The starting design is a 117-residue nanobody modelled against a DUSAM domain-containing protein from Haloferax, where it lies across a mostly helical surface.

Target sequence, possibly one domain of the protein: MTDAVDLPVRVRDALTAAFGDAREAIRSGDTETARECTEKASRILQHKVPPSPLKEQLKHGLAAVERTVADEPLVASEYLRLMKQLLDE

Starting nanobody: EVQLVESGGGLVQPGGSLRLSCAASGGASLDFFVGWFRQAPGKEREFVAAILTESGTTAYADSVKGRFTISADNSKNTAYLQMNSLKPEDTAVYYCAKENPERGLDWGQGTLVTVSS

Backbone model:
């Protein structure tokens, strides 16, 4: 569980913050803010993360969050937690 | 069509162990997200454990951390939840869930775990 990708610290921190902000928005029932946070994360991923298995997993996870955030917020929150853990490994 | 079948539930004494299984069928694989959730009588469904099957990355609810272990066997399209040191508060119907690209998640029907003397 340590397939770490060498990301600049600023990129890793920005992604971690966006995932955390999305989880906070989900906890307060603010689906629109959650989507804004995941869209921000998607742009960071697209522009600042090189092609890698990590990039593909995070792209997948963000799409899964979008599909679940309105109707399955508990699940969307856990996708975001898992994505944060991928960044730490 | 994906079908998820949970098994392994039952009656067990406090301190005992159970292993739950969640098998995917219908040509589906356990790609990406697989999770276990539970619902006790009169309570809302809550998260228990999840795994990202490609990386092996796991997450656990605080209440089960150190006692429960999630794993997946992709060759059998089956996820497992090993539950050790069971407590009466673990009594619930346990549901497995798998990512569904169209609907978000597929859910199993649930398996009852009762921890009681």
């Amino acid at each position: 569980m340590t397939d770490a990708v060498d990301l600049p610290v600023r990129v890793r921190d920005a992604l971690t913050a966006a995932f955390g902000d999305a989880r906070e928005a989900i906890r307060s029932g603010d689906t629109e803010t959650a989507r804004e946070c995941t869209e921000k994360a998607s742009r960071i991923l697209q522009h600042k993360v090189p092609p890698s298995p990590l990039k593909e997993q995070l792209k997948h996870g963000l799409a899964a969050v979008e599909r679940t955030v309105a109707d399955e917020p508990l699940v969307a929150s856990e996708y975001l937690r898992l994505m944060k853990q991928l960044l730490d490994e | 069509e994906v079908q998820l079948v949970e098994s392994g539930g039952g009656l067990v004494q406090p301190g005992g162990s159970l292993r739950l299984s969640c098998a995917a069928s219908g040509g589906a694989s356990l790609d990406f997200f697989v999770g276990w959730f539970r619902q006790a009588p009169g309570k809302e469904r809550e998260f228990v454990a999840a795994i990202l099957t490609e990386s092996g990355t796991t997450a656990y609810a605080d209440s089960v951390k150190g006692r429960f272990t999630i794993s997946a066997d992709n060759s059998k399209n089956t996820a497992y939840l090993q539950m050790n040191s069971l407590k009466p508060e673990d009594t619930a119907v346990y549901y497995c869930a798998k990512e569904n690209p169209e609907r978000g998640l597929d859910w199993g029907q649930g398996t009852l775990v009762t921890v009681s003397s």

All structures and binding outcomes here come from computation, and none has been measured. Numbering runs sequentially along each chain, without an antibody scheme.

Binder F33, F37, L52, A59 and L105 cover a hydrophobic strip formed by target L74, V75, Y79, L82 and L86. Beside it, binder E99 forms a salt bridge with target R67 and hydrogen bonds with target H60 and Y79. Each candidate makes replacements in the parent sequence, meaning the best nanobody so far, and only a predicted improvement is carried forward.

## Candidate 1

Consider F to P at position 33 with N to H at position 100, a pair predicted to worsen binding. In the parent, CDR1 residue F33 rests against target V75, Y79 and L82, while N100 in CDR3 only grazes target R67. The variant cannot be placed reliably. Losing the aromatic ring is a plausible cause, but either replacement could contribute.

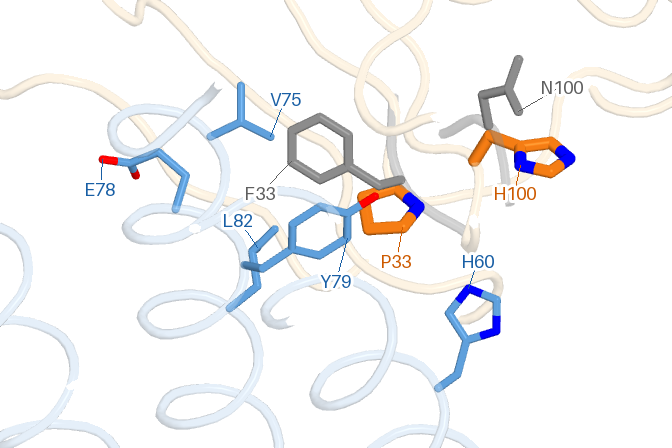
Binder F33 to P and N100 to H overlaid on the parent's pose, with old side chains gray, new ones orange, and target H60, V75, Y79 and L82 blue. Only one of the repeated predictions is pictured each time, with dashes for its possible hydrogen bonds; some don't hold up in repeat predictions, and the text doesn't count them.

## Candidate 2

Predicted affinity after F to I at position 33, L to Y at position 52 and G to Y at position 104 stands far below the parent's. Binder F33 and CDR2 residue L52 both cover target L82, so the hydrophobic centre may be disturbed from both sides. Without a dependable pose, that remains a guess.

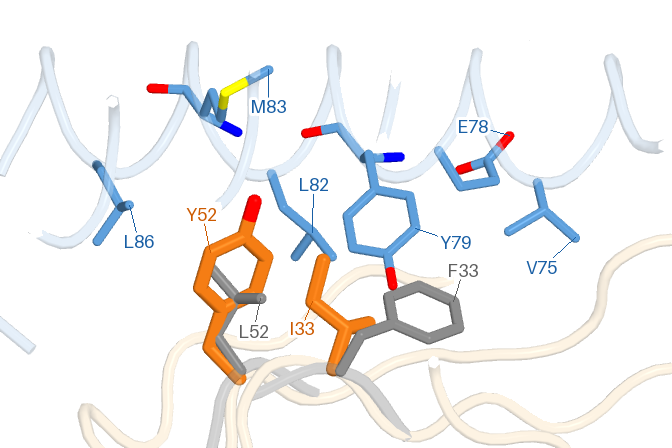
Binder F33 to I and L52 to Y overlaid on the parent's pose, near target V75, Y79, L82 and L86.

## Candidate 3

Binding-wise, the variant with F to L at position 32 and L to S at position 105 is predicted to be improved. Binder residue 32 still lies against target H60. Residue 105 trades packing on target V75 for backbone and side-chain hydrogen bonds with target E72, whose carboxylate is a natural partner for a hydroxyl. Binder N100 also gains a backbone hydrogen bond with target R67. Both replacements enter the parent sequence.

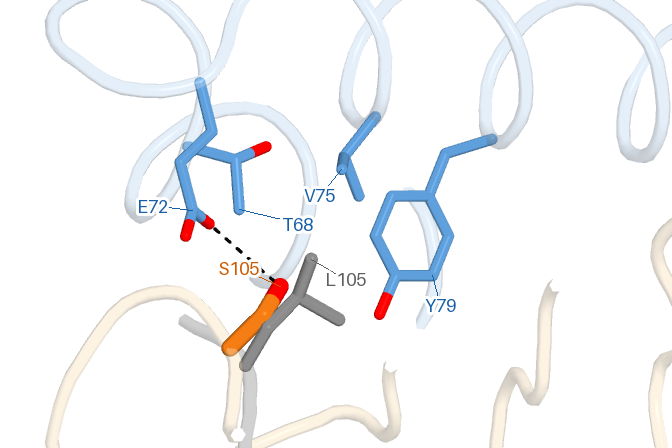
Binder L105 to S beside target T68, E72, V75 and Y79.

## Candidate 4

As a result of E to L at position 54, T to L at position 57 and P to Q at position 101, computed affinity is essentially neither gained nor lost. Binder residue 57 gives up its hydrogen bond to target E89 and adds packing on target L82 and L86. Binder Q101 makes a backbone hydrogen bond with target R67, and L54 finds no lasting partner. The gains and losses may cancel.

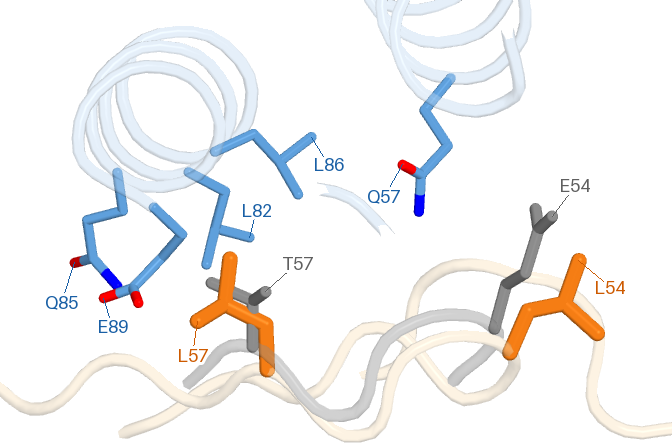
Binder T57 to L and E54 to L, with target Q57, L82, Q85, L86 and E89.

## Candidate 5

With L to S at position 52, interaction with the target is expected to be disfavoured. The leucine sits against target L82 and L86, whereas serine hardly reaches L82. Binder T58 also loses a backbone hydrogen bond with target Q85. Despite some added packing elsewhere, a small polar residue seems a poor match for this greasy patch.

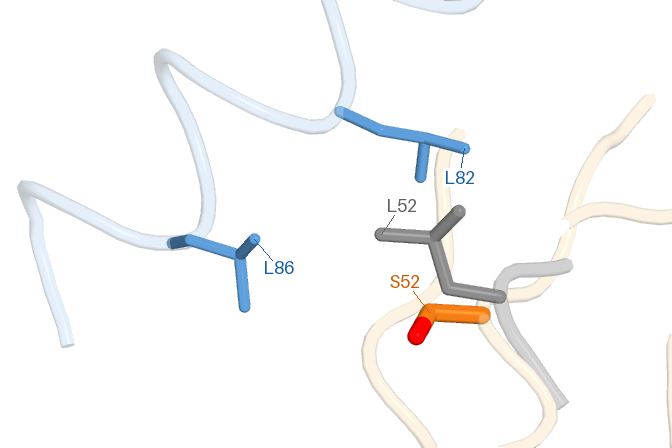
Binder L52 to S facing target L82 and L86.

## Candidate 6

As a variant of the parent sequence, L to A at position 32 is modelled as about an equally effective binder. Most of the contact with target H60 disappears, which suggests the leucine contributes little there. The parent keeps L32.

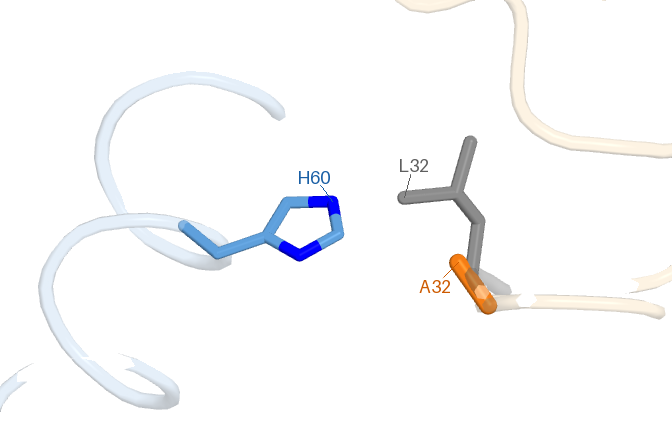
Binder L32 to A next to target H60.

## Candidate 7

Consider F to W at position 33, which is predicted to weaken binding. Tryptophan still meets target V75, Y79 and L82 but loses the contact phenylalanine has with target E78. Being aromatic is apparently not enough, and the larger ring may fit less neatly.

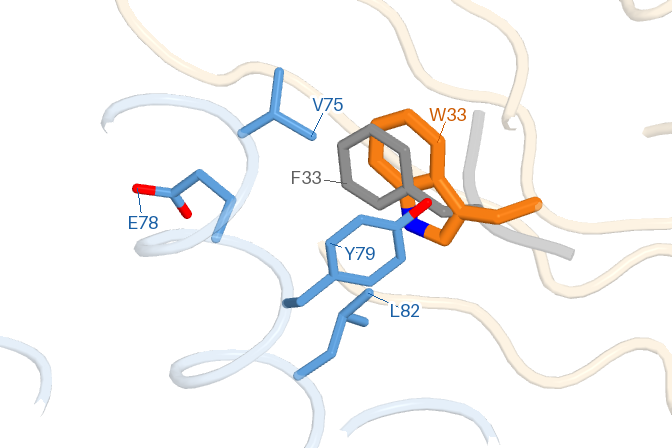
Binder F33 to W among target V75, E78, Y79 and L82.

## Candidate 8

Computed affinity after G to R at position 104 and S to T at position 105 falls below that of the parent. Threonine preserves the hydrogen bonds with target E72, but arginine only brushes target D71 and E72 and forms no salt bridge. Binder F33 meanwhile loses its packing on target V75, so extra bulk in CDR3 may shift the hydrophobic centre.

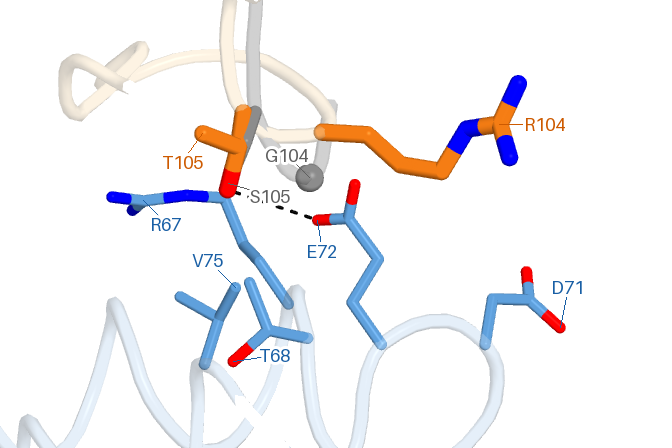
Binder S105 to T and G104 to R, with target R67, T68, D71, E72 and V75.

## Candidate 9

In predicted binding, the variant with N to Q at position 100 is severely impaired. Binder N100 has a backbone hydrogen bond with target R67, and adding a single methylene leaves no trustworthy pose. That contact alone hardly explains so large an effect. The asparagine may help hold CDR3 in shape.

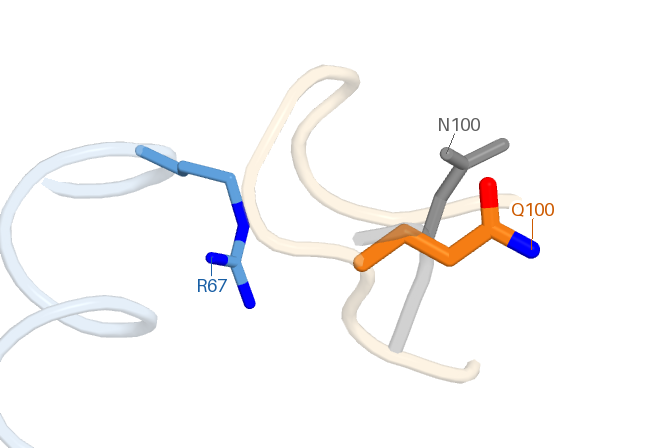
Binder N100 to Q overlaid on the parent's pose, beside target R67.

## Candidate 10

As a result of N to L at position 100, R to K at position 103 and G to E at position 104, much predicted affinity is lost. Binder R103 has no consistent target contact to lose, while G104 lies near target E72, which could repel a glutamate. The variant's placement is uncertain, and given the previous candidate, replacing N100 might be damaging enough alone.

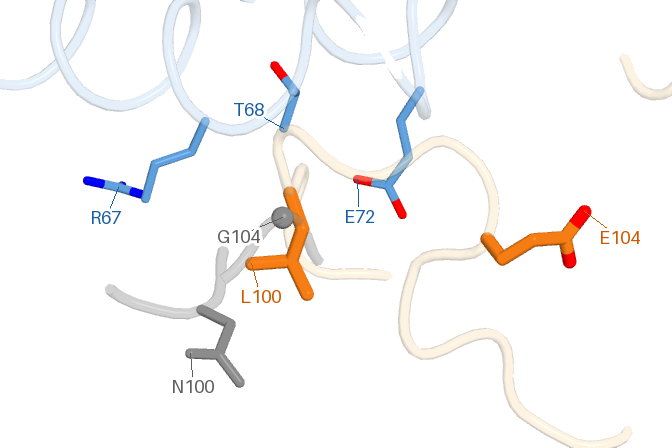
Binder N100 to L and G104 to E overlaid on the parent's pose, near target R67, T68 and E72.

## Candidate 11

With L to F at position 52, E to R at position 54 and S to Q at position 55, interaction with the target is expected to be strongly favoured. Binder F52 keeps contact with target L82 and L86 and extends to Y79 and M83. Binder Q55 hydrogen bonds to target Q57 and lies against both it and L86, which serine scarcely reaches. Binder R54 has no stable target contact.

Fuller coverage of the hydrophobic patch, with a polar bond at its edge, probably explains the gain, though the contributions cannot be separated. All three replacements join the parent sequence.

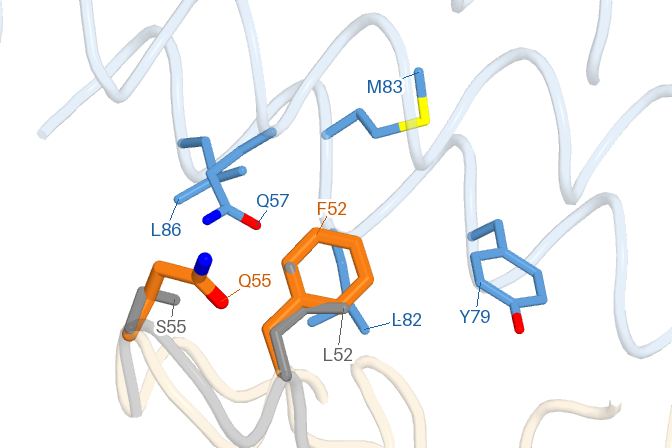
Binder L52 to F and S55 to Q, with target Q57, Y79, L82, M83 and L86.

## Candidate 12

The variant with F to M at position 33, A to V at position 59 and E to R at position 99 is modelled as a far weaker binder than its parent. No reliable pose emerges. Reversing the charge of binder E99 would turn its salt bridge with target R67 into repulsion. However, binder F33 and A59 both touch target L82, so disturbed packing could matter too.

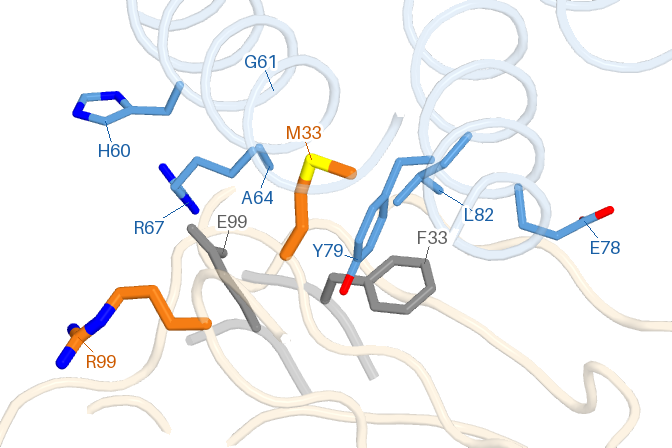
Binder F33 to M and E99 to R, with target H60, R67, E78, Y79 and L82.

## Candidate 13

Consider F to Y at position 52, which is predicted to worsen binding greatly. The ring leaves target Y79, L82, M83 and L86 for target Q57 and H60. Binder F33 and A59 also lose their contacts with target V75 and L82, respectively. The only addition is a hydroxyl, which is probably costly to bury in this patch.

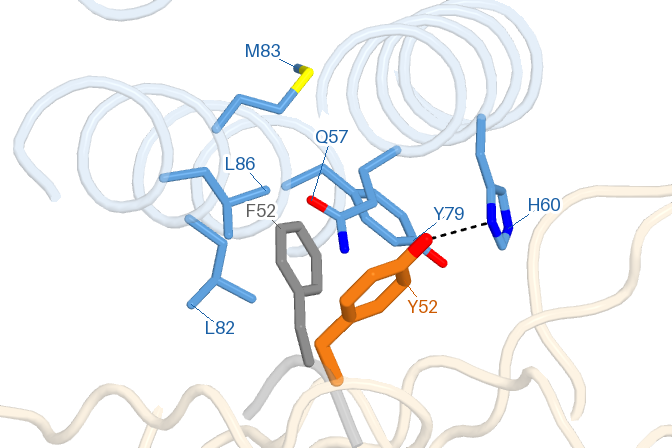
Binder F52 to Y, with target Q57, H60, Y79, L82, M83 and L86.

## Candidate 14

Modelled affinity after I to F at position 51 stands below the parent's. Either side chain makes only glancing contact with target L82. Binder R45 even gains packing on target L74, and binder E99 a hydrogen bond to target Y79, so the contacts do not explain the loss.

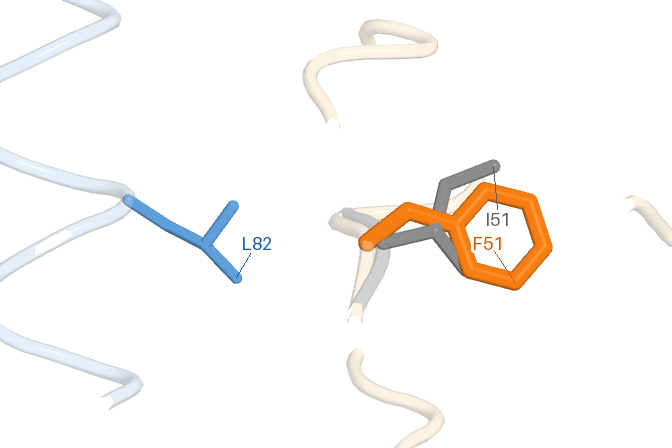
Binder I51 to F near target L82.

## Candidate 15

Binding-wise, the variant with F to Y at position 52 and E to P at position 102 is predicted to be badly impaired. Binder E102 only skims target R67, and the variant has no dependable pose. Proline could strain CDR3, but the tyrosine already causes a large predicted loss by itself.

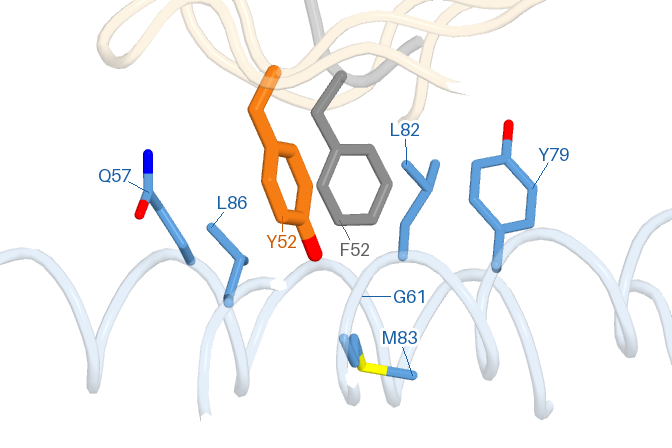
Binder F52 to Y, with target Q57, G61, Y79, L82, M83 and L86.

## Candidate 16

As a result of L to F at position 32, computed affinity is gained. Leucine touches target Q57 and H60, and the restored phenylalanine also reaches G61 and Y79. Its broad ring apparently outweighs the contacts lost between binder F33 and target E78 and between binder F52 and target Y79. This hints that S105 drives the gain in candidate 3, although CDR2 has changed since then. The parent sequence now carries F32.

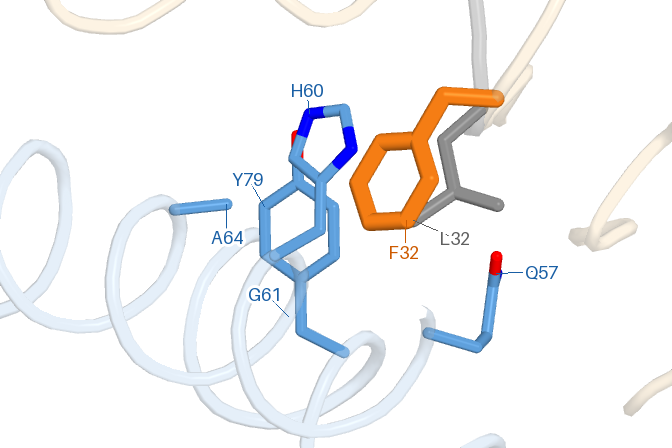
Binder L32 to F among target Q57, H60, G61, A64 and Y79.

## Candidate 17

With F to Y at position 52 and E to Q at position 102, interaction with the target is expected to be strongly disfavoured. Binder residue 102 stays marginal to target R67. This time the tyrosine remains on the patch, touching target Y79, L82 and L86, but it loses M83, and binder F32 loses target Q57. The hydroxyl is again the likelier cause.

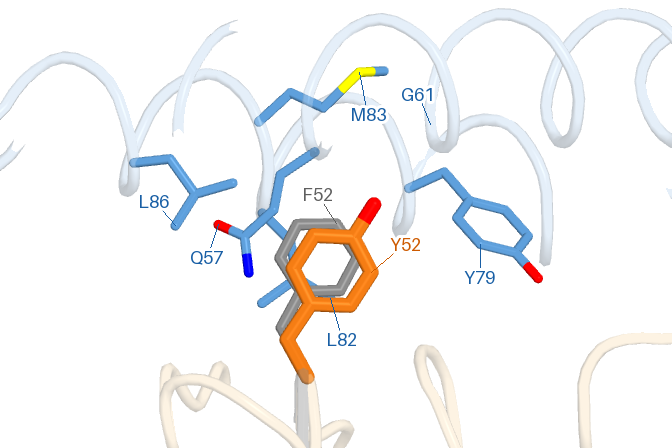
Binder F52 to Y beside target Q57, G61, Y79, L82, M83 and L86.

## The resulting design

The best design overall is candidate 16: EVQLVESGGGLVQPGGSLRLSCAASGGASLDFFVGWFRQAPGKEREFVAAIFTRQGTTAYADSVKGRFTISADNSKNTAYLQMNSLKPEDTAVYYCAKENPERGSDWGQGTLVTVSS

It differs from the start by F52, R54, Q55 and S105, has a confidently modelled interface, and is predicted to bind far better.

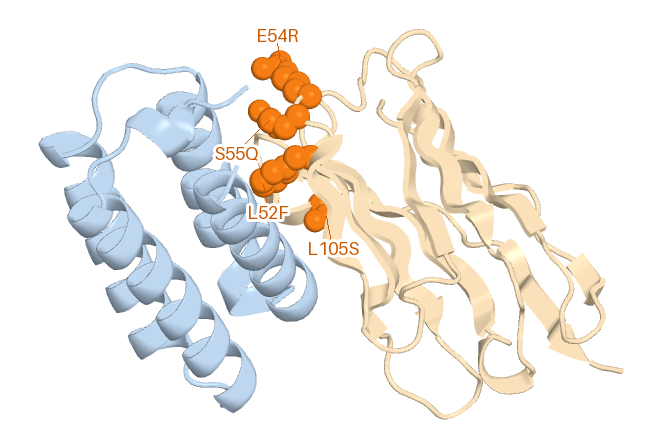
The whole final complex, with the target pale blue, the binder pale orange and side chains that differ from the start as orange spheres.

The predictions favour a closely fitted aromatic centre. Binder F33 and F37 cover the strip from target L74 to L82, F52 covers target L82, M83 and L86, and F32 lies between target H60 and Y79.

Around that centre they favour matched polar groups: binder Q55 with target Q57, binder E99 with target H60 and R67, and binder S105 and W107 with target E72. Binder N100 is worth keeping, since every candidate that replaces it fares worse. Binder positions 54, 57 and 101 appear more tolerant, though they change only in combinations.

The predictions argue against tyrosine or serine at binder position 52, tryptophan at 33, phenylalanine at 51 and even glutamine at 100. With less certainty, because the evidence comes from combined replacements, they also discourage non-aromatic residues at 33, a positive charge at 99 and large side chains in place of G104.